Q: A proline in a loop, with isoleucines and an arginine nearby, marks this site on the DUF192 domain-containing protein from Thermanaerothrix. The binder is a nanobody.

The target sequence is: MPLGIIQNLTRPLEIPLRVRVCSSYWERLRGLMFHPRLAPYEGILLVEPEEGRFQAAIHMLFMRFDIAVVWINRAGRVVDVRHARPWKGIYMPQQPASYILEIHPIHLSHFRVSDEVEITIL

The starting nanobody is: DVQLQESGGGLVQAGGSLRLSCAASGSNVRFVYRGWWRQAPGKEREFVARISYKGRTYLADSVKGRFTISIDSAENTLALQMNRLKPEDTAVYYCFALGYDYYWGQGTQVTVSS

How do they meet?

A: All structures and outcomes here express a computer model's view of the interface, and none is a laboratory measurement. With each chain numbered sequentially, not by an antibody scheme, the proline is target Pro16. The nanobody's binding loops CDR1 and CDR3 cover it and target Ile5, and CDR3 also reaches target Arg18. CDR2 and the framework lie along the target loop leading to Pro16.

Q: The first step is Phe96Trp in CDR3, where the phenylalanine has no lasting contact with the target. What happens?

A: Predicted affinity increases, making this the best design so far, on which the next step builds. Trp96 rests against target Pro16, probably because its larger ring spans a gap that phenylalanine cannot.

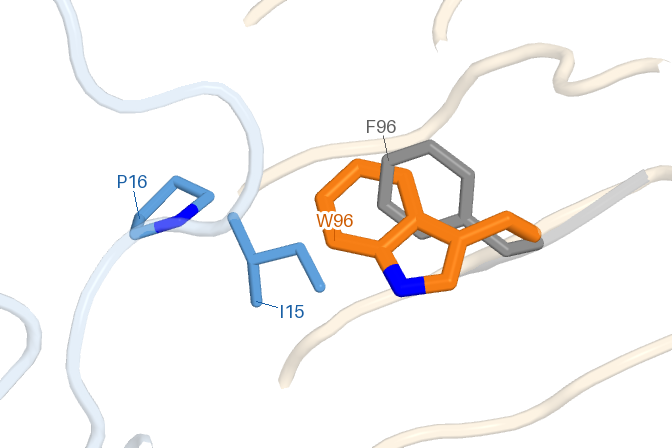
Phe96Trp near target Ile15 and Pro16, with the old side chain gray, the new one orange and target residues blue. Each close-up shows one of several predicted models, with close polar atoms joined by dashes; the text goes by what most predictions agree on, which may be fewer bonds.

Q: In CDR3, Leu98 covers target Ile5 and Pro16. Tyr100 touches target Leu3 and Leu122, and its backbone hydrogen-bonds to target Arg18. What about Leu98Arg/Tyr100Trp?

A: Predicted binding is weaker, so the pair is dropped. No reliable pose emerges. A charge on a hydrophobic patch could be responsible, but so could the bulkier tryptophan.

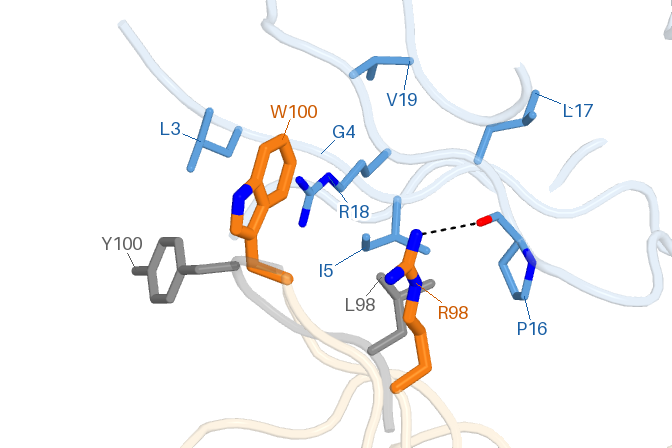
Leu98Arg/Tyr100Trp beside target Leu3, Ile5, Pro16 and Arg18.

Q: Tyr33 in CDR1 contacts target Ile5, Gln7 and Pro16 and hydrogen-bonds to target Glu118, while Tyr58 in CDR2 touches target Pro12. How does Tyr33His/Tyr58Leu fare?

A: The predicted effect is positive, and both changes are kept. His33 retains target Pro16 but gives up the other contacts, and Leu58 still meets target Pro12. These contacts do not explain the gain.

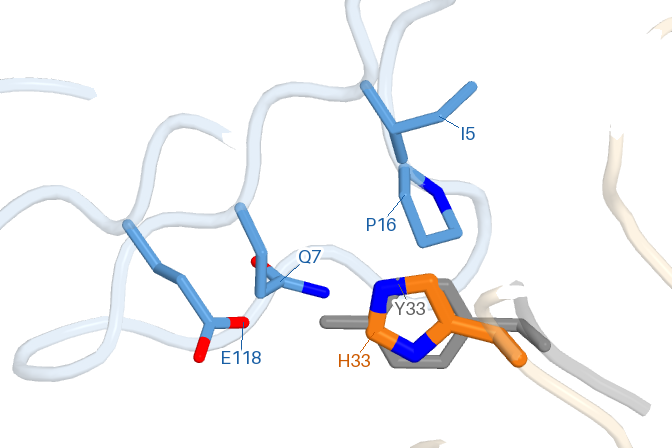
Tyr33His with target Ile5, Gln7, Pro16 and Glu118.

Q: What does Leu98Glu do alone, replacing the leucine over target Ile5 and Pro16?

A: Predicted affinity decreases sharply, and Leu98 stays. The nanobody cannot be placed with confidence. Burying a carboxylate against nonpolar side chains likely strips away its water with little in return.

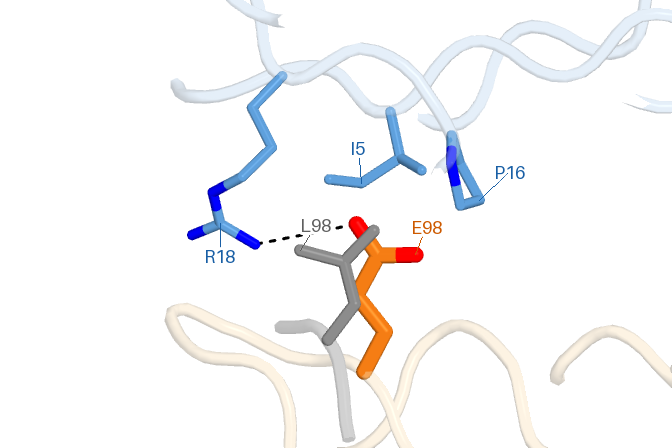
Leu98Glu near target Ile5, Pro16 and Arg18.

Q: His33 and Leu58 lean on target Pro16 and Pro12, respectively. What comes of His33Met/Leu58Pro?

A: The pair is strongly disfavored by the calculation and discarded. With no dependable structure, the cause is a guess: methionine lacks histidine's flat ring, and proline may distort the CDR2 backbone.

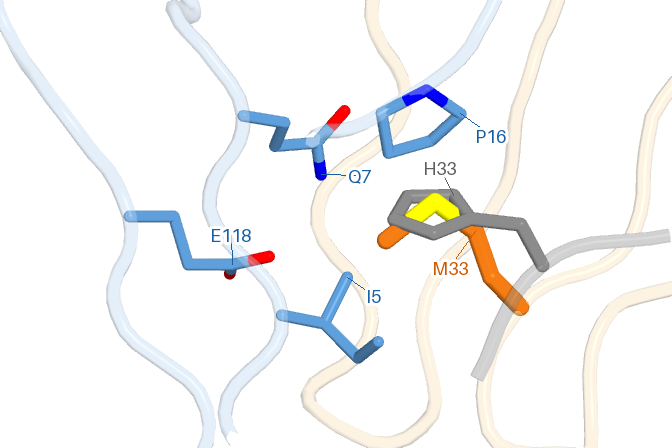
His33Met among target Ile5, Gln7, Pro16 and Glu118.

Q: Arg50 in CDR2 touches target Pro16 and hydrogen-bonds to the backbone of target Leu13. Tyr102 in CDR3 lies against target Ile15 and Arg18, hydrogen-bonding to the target backbone at Pro16, Arg18 and Tyr41. What about Arg50Tyr/Tyr102Lys?

A: Predicted affinity is much lower, so neither is adopted. The binding geometry is uncertain. Either change could disrupt hydrogen bonds to the target backbone, which depend on reach and angle.

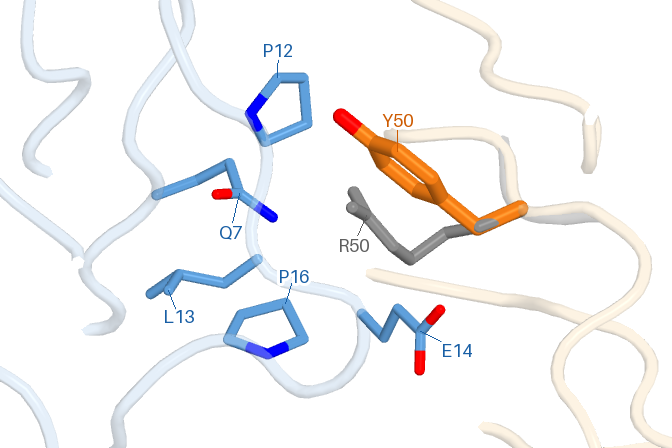
Arg50Tyr, laid onto the earlier design's pose, near target Leu13, Glu14 and Pro16.

Q: And Leu98Gln/Tyr100Phe, at the leucine on target Ile5 and Pro16 and the tyrosine on target Leu3 and Leu122?

A: The predicted effect is strongly negative, and both are set aside. Gln98 keeps leucine's contacts and adds a hydrogen bond to the backbone of target Pro16. Phe100 keeps tyrosine's and also presses against target Arg18. However, the nanobody's Tyr102 loses its bonds to the target backbone at Arg18 and Tyr41, which may outweigh those local gains.

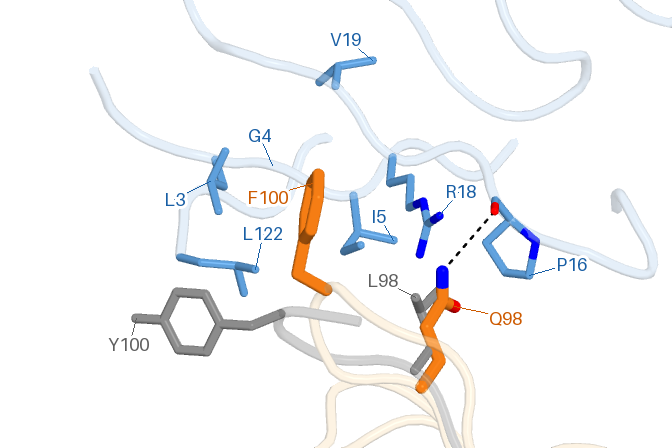
Leu98Gln/Tyr100Phe with target Leu3, Ile5, Pro16, Arg18 and Leu122.

Q: Leu98Phe/Asp101Gly alters that same leucine and a CDR3 aspartate that forms a salt bridge with target Arg18. What is the result?

A: Predicted binding is far weaker, so the best design so far stands. Phe98 reaches target Ile5, Pro16 and Arg18, while Gly101 only grazes that arginine. The nanobody shifts, gaining contacts elsewhere but pulling its Val32 off target Ile5 and Thr120. The added bulk or the missing salt bridge could be responsible.

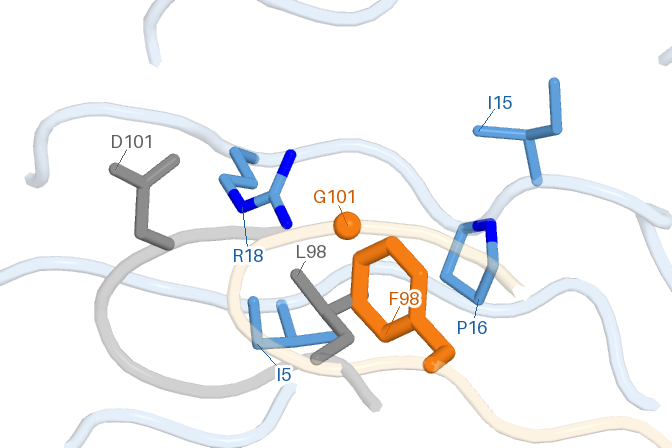
Leu98Phe/Asp101Gly beside target Ile5, Ile15, Pro16 and Arg18.

Q: What about Arg50Lys/Tyr100Asp? The arginine meets target Leu13 and Pro16, and the tyrosine target Leu3, Arg18 and Leu122.

A: Predicted affinity is higher, and both changes carry forward. Lys50 preserves arginine's contacts and adds target Glu14. Asp100 leaves the target leucines but keeps its backbone hydrogen bond to target Arg18, suggesting that a ring is dispensable here. Neither change can be credited separately.

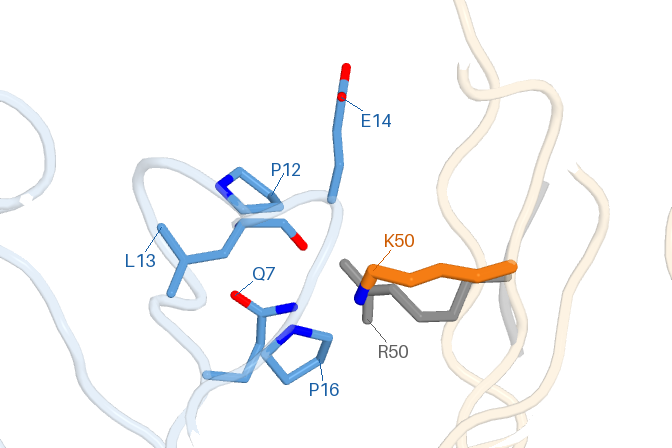
Arg50Lys near target Leu13, Glu14 and Pro16.

Q: Phe31 in CDR1 and Thr57 in CDR2 make no consistent target contact. What does Phe31Leu/Thr57Ile do?

A: Predicted affinity is essentially unchanged, and the pair is not kept. Neither new residue engages the target, which probably explains it. Target Glu14 gains contact with the nanobody's Leu58 and loses it with framework Trp37.

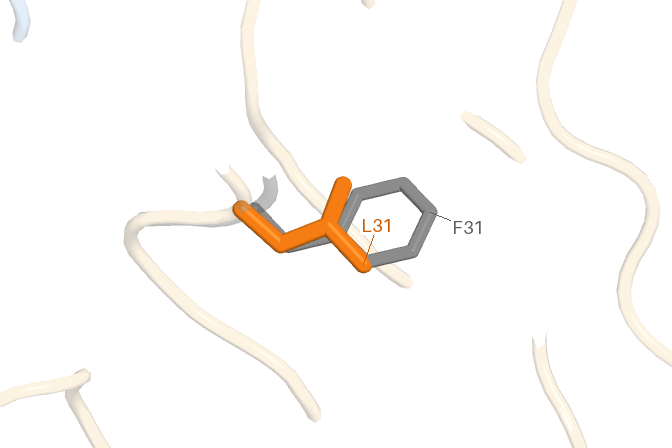
Phe31Leu, with no target residue close enough to draw.

Q: In CDR3, Gly99 brushes target Ile5, Arg18 and Leu122, and Asp100 bonds to that arginine through its backbone. How does Gly99Ala/Asp100Glu compare?

A: Predicted affinity decreases greatly, so both are rejected. Glu100 keeps the bond, and Ala99 still brushes target Ile5 and Leu122, so the contacts explain little. The loop may need glycine's backbone freedom, though the longer acid could also matter.

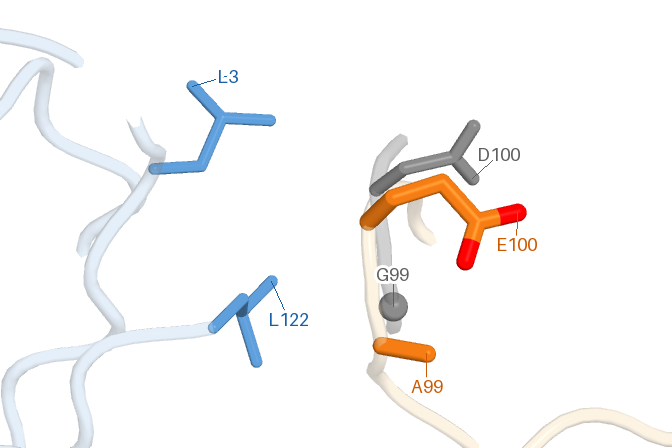
Gly99Ala/Asp100Glu with target Leu3 and Leu122.

Q: Tyr102Phe removes just the hydroxyl from the tyrosine that lies on target Ile15 and Arg18 and bonds to the target backbone. What follows?

A: The change is disfavored by the calculation, and tyrosine stays. Phe102 loses the hydrogen bonds and only skims target Ile15, while the nanobody's Lys50 and Trp96 lose target Pro16. The hydroxyl seems to anchor the ring and help seat the surrounding interface.

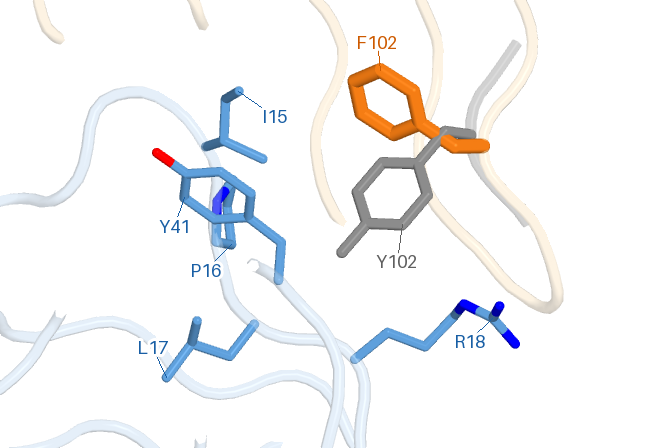
Tyr102Phe among target Ile15, Pro16, Arg18 and Tyr41.

Q: Val32 in CDR1 sits against target Ile5 and Thr120. What if it changes along with that tyrosine, in Val32Leu/Tyr102Phe?

A: Predicted binding is much weaker than for the best design so far, which is retained. No trustworthy pose appears. The loss exceeds that from Tyr102Phe alone, suggesting that leucine fits poorly in valine's space.

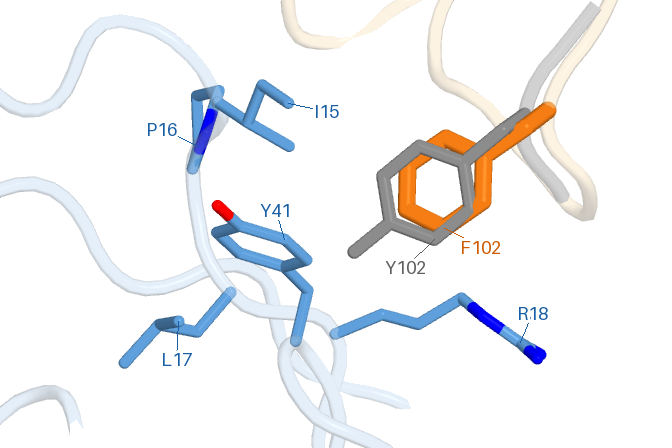
Tyr102Phe, laid onto the earlier design's pose, near target Ile15, Arg18 and Tyr41.

Q: In CDR2, Tyr53 touches target Thr120, while Thr57 has no regular partner on the target. How does Tyr53Asp/Thr57Ile turn out?

A: Predicted binding is stronger, and this becomes the best design so far. Neither new residue holds a target contact, though the nanobody's Leu58 gains target Glu14. That contact also appears with Phe31Leu/Thr57Ile, without benefit, so the contacts leave this gain unexplained.

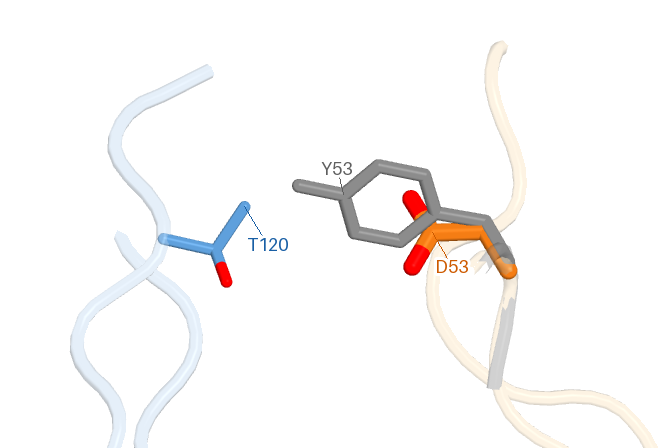
Tyr53Asp beside target Thr120.

Q: Leu98Ser/Tyr102Ser replaces the leucine on target Ile5 and Pro16 and the tyrosine on target Ile15 and Arg18. What is the effect?

A: Predicted affinity is far lower, and neither serine is kept. The complex has no well-defined arrangement. Serine is probably too small to cover the nonpolar surface or reach tyrosine's hydrogen-bond partners.

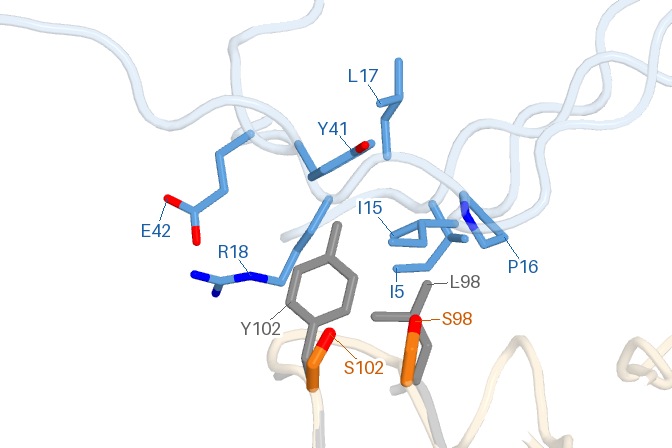
Leu98Ser/Tyr102Ser, laid onto the earlier design's pose, with target Ile5, Ile15, Pro16 and Arg18.

Q: And Val32Ile/Tyr102Pro, involving the same tyrosine and the valine on target Ile5 and Thr120?

A: This step is heavily disfavored by the calculation and dropped. No convincing pose results. Proline cannot supply tyrosine's hydroxyl and may bend CDR3, while isoleucine's share of the loss is unknown.

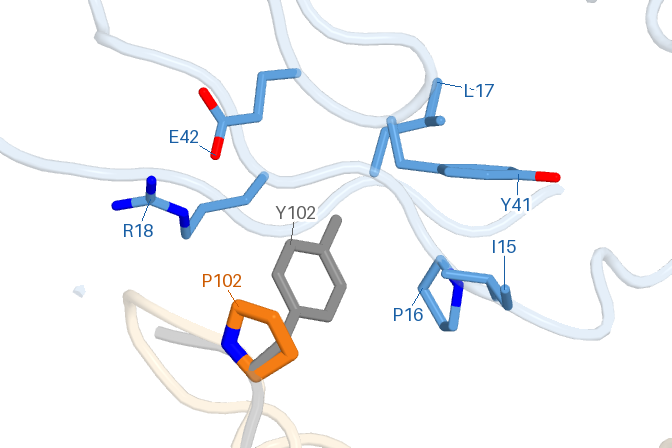
Tyr102Pro, laid onto the earlier design's pose, beside target Ile15, Arg18 and Tyr41.

Q: His33 now touches target Gln7 and Pro16. What does His33Met do by itself?

A: It has a large negative predicted effect, so histidine remains. The nanobody's placement becomes unreliable. Since both tyrosine and histidine support a defined interface, a flat ring may suit target Pro16 better than a flexible chain.

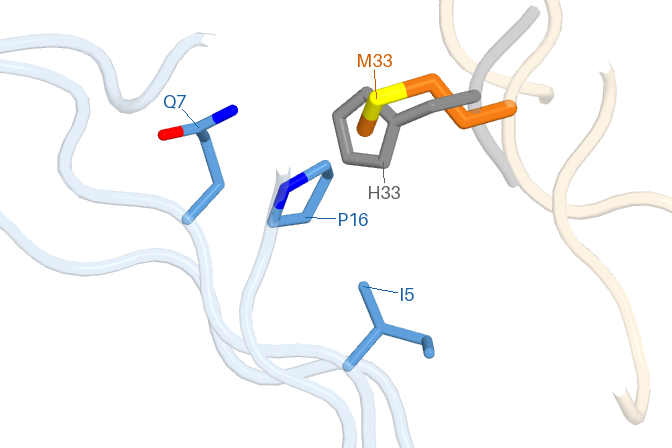
His33Met near target Ile5, Gln7 and Pro16.

Q: What about His33Ile/Tyr102Asp, changing that histidine and the tyrosine bonded to the target backbone?

A: Predicted affinity decreases steeply, and the pair is discarded. Ile33 keeps target Gln7 and Pro16, and Asp102 forms a salt bridge with target Arg18. That bridge may be a poor substitute for tyrosine's packing and hydrogen bonds, although losing histidine's ring could contribute.

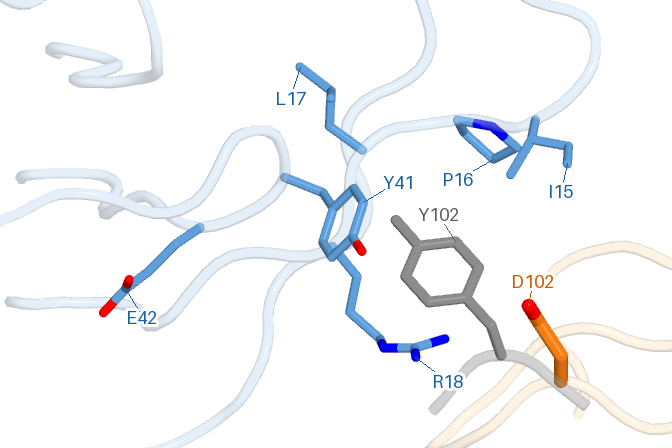
Tyr102Asp with target Ile15, Pro16, Arg18 and Tyr41.

Q: Lys50 meets target Leu13, Glu14 and Pro16, and Trp96 rests on that proline too. How does Lys50Tyr/Trp96Lys fare?

A: Predicted binding is far weaker, so neither change stays. Tyr50 touches target Gln7, and Lys96 forms a salt bridge with target Glu14. The nanobody moves, and its Val32 leaves target Ile5 and Thr120. The new pairings apparently cannot replace the original hold around target Pro16.

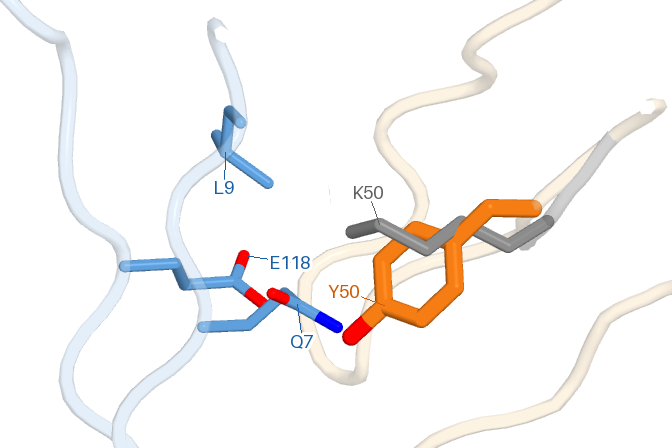
Lys50Tyr, with the old binder laid onto the new pose, near target Gln7, Leu9 and Glu118.

Q: Which design comes out best overall?

A: The one carrying Tyr33His/Arg50Lys/Tyr53Asp/Thr57Ile/Tyr58Leu/Phe96Trp/Tyr100Asp. Its predicted affinity is far higher than the starting design's, and its interface is modelled with confidence.

Its sequence is: DVQLQESGGGLVQAGGSLRLSCAASGSNVRFVHRGWWRQAPGKEREFVAKISDKGRILLADSVKGRFTISIDSAENTLALQMNRLKPEDTAVYYCWALGDDYYWGQGTQVTVSS

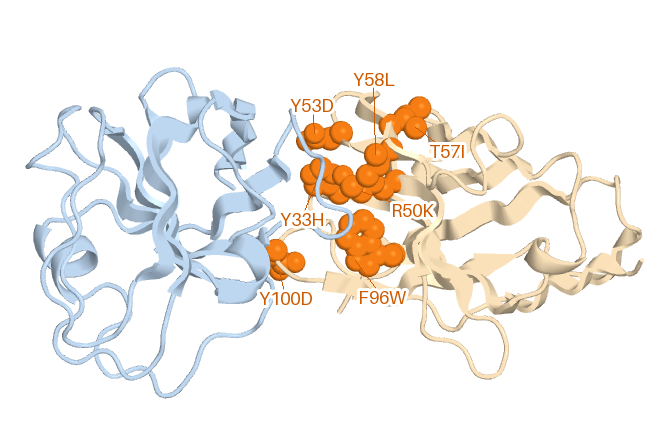
The whole final complex, with the target pale blue, the nanobody pale orange and side chains that differ from the start as orange spheres.

Q: What does this target want from a binder?

A: The predictions favor enclosing target Pro16 with a large aromatic at nanobody position 96, a ring such as histidine at 33, and leucine at 98, which shares target Ile5 with the compact Val32. They also favor hydrogen bonds to the target backbone, from tyrosine at 102 and a long, basic side chain at 50. Position 100 bonds through its own backbone and can do without a ring.

Around this core, the favored design sets framework Trp37 and Phe47 against target Glu14 and its Leu58 against target Pro12, while its Lys54 and Arg56 form salt bridges with target Glu118.

The clearest things to avoid, each disfavored on its own, are glutamate at 98, methionine at 33 and loss of the hydroxyl at 102. Paired changes also caution against other replacements of Leu98, larger residues at 32 or 99, and tyrosine at 50. In these predictions, a new salt bridge or hydrogen bond does not make up for disturbing the fit around the target's proline.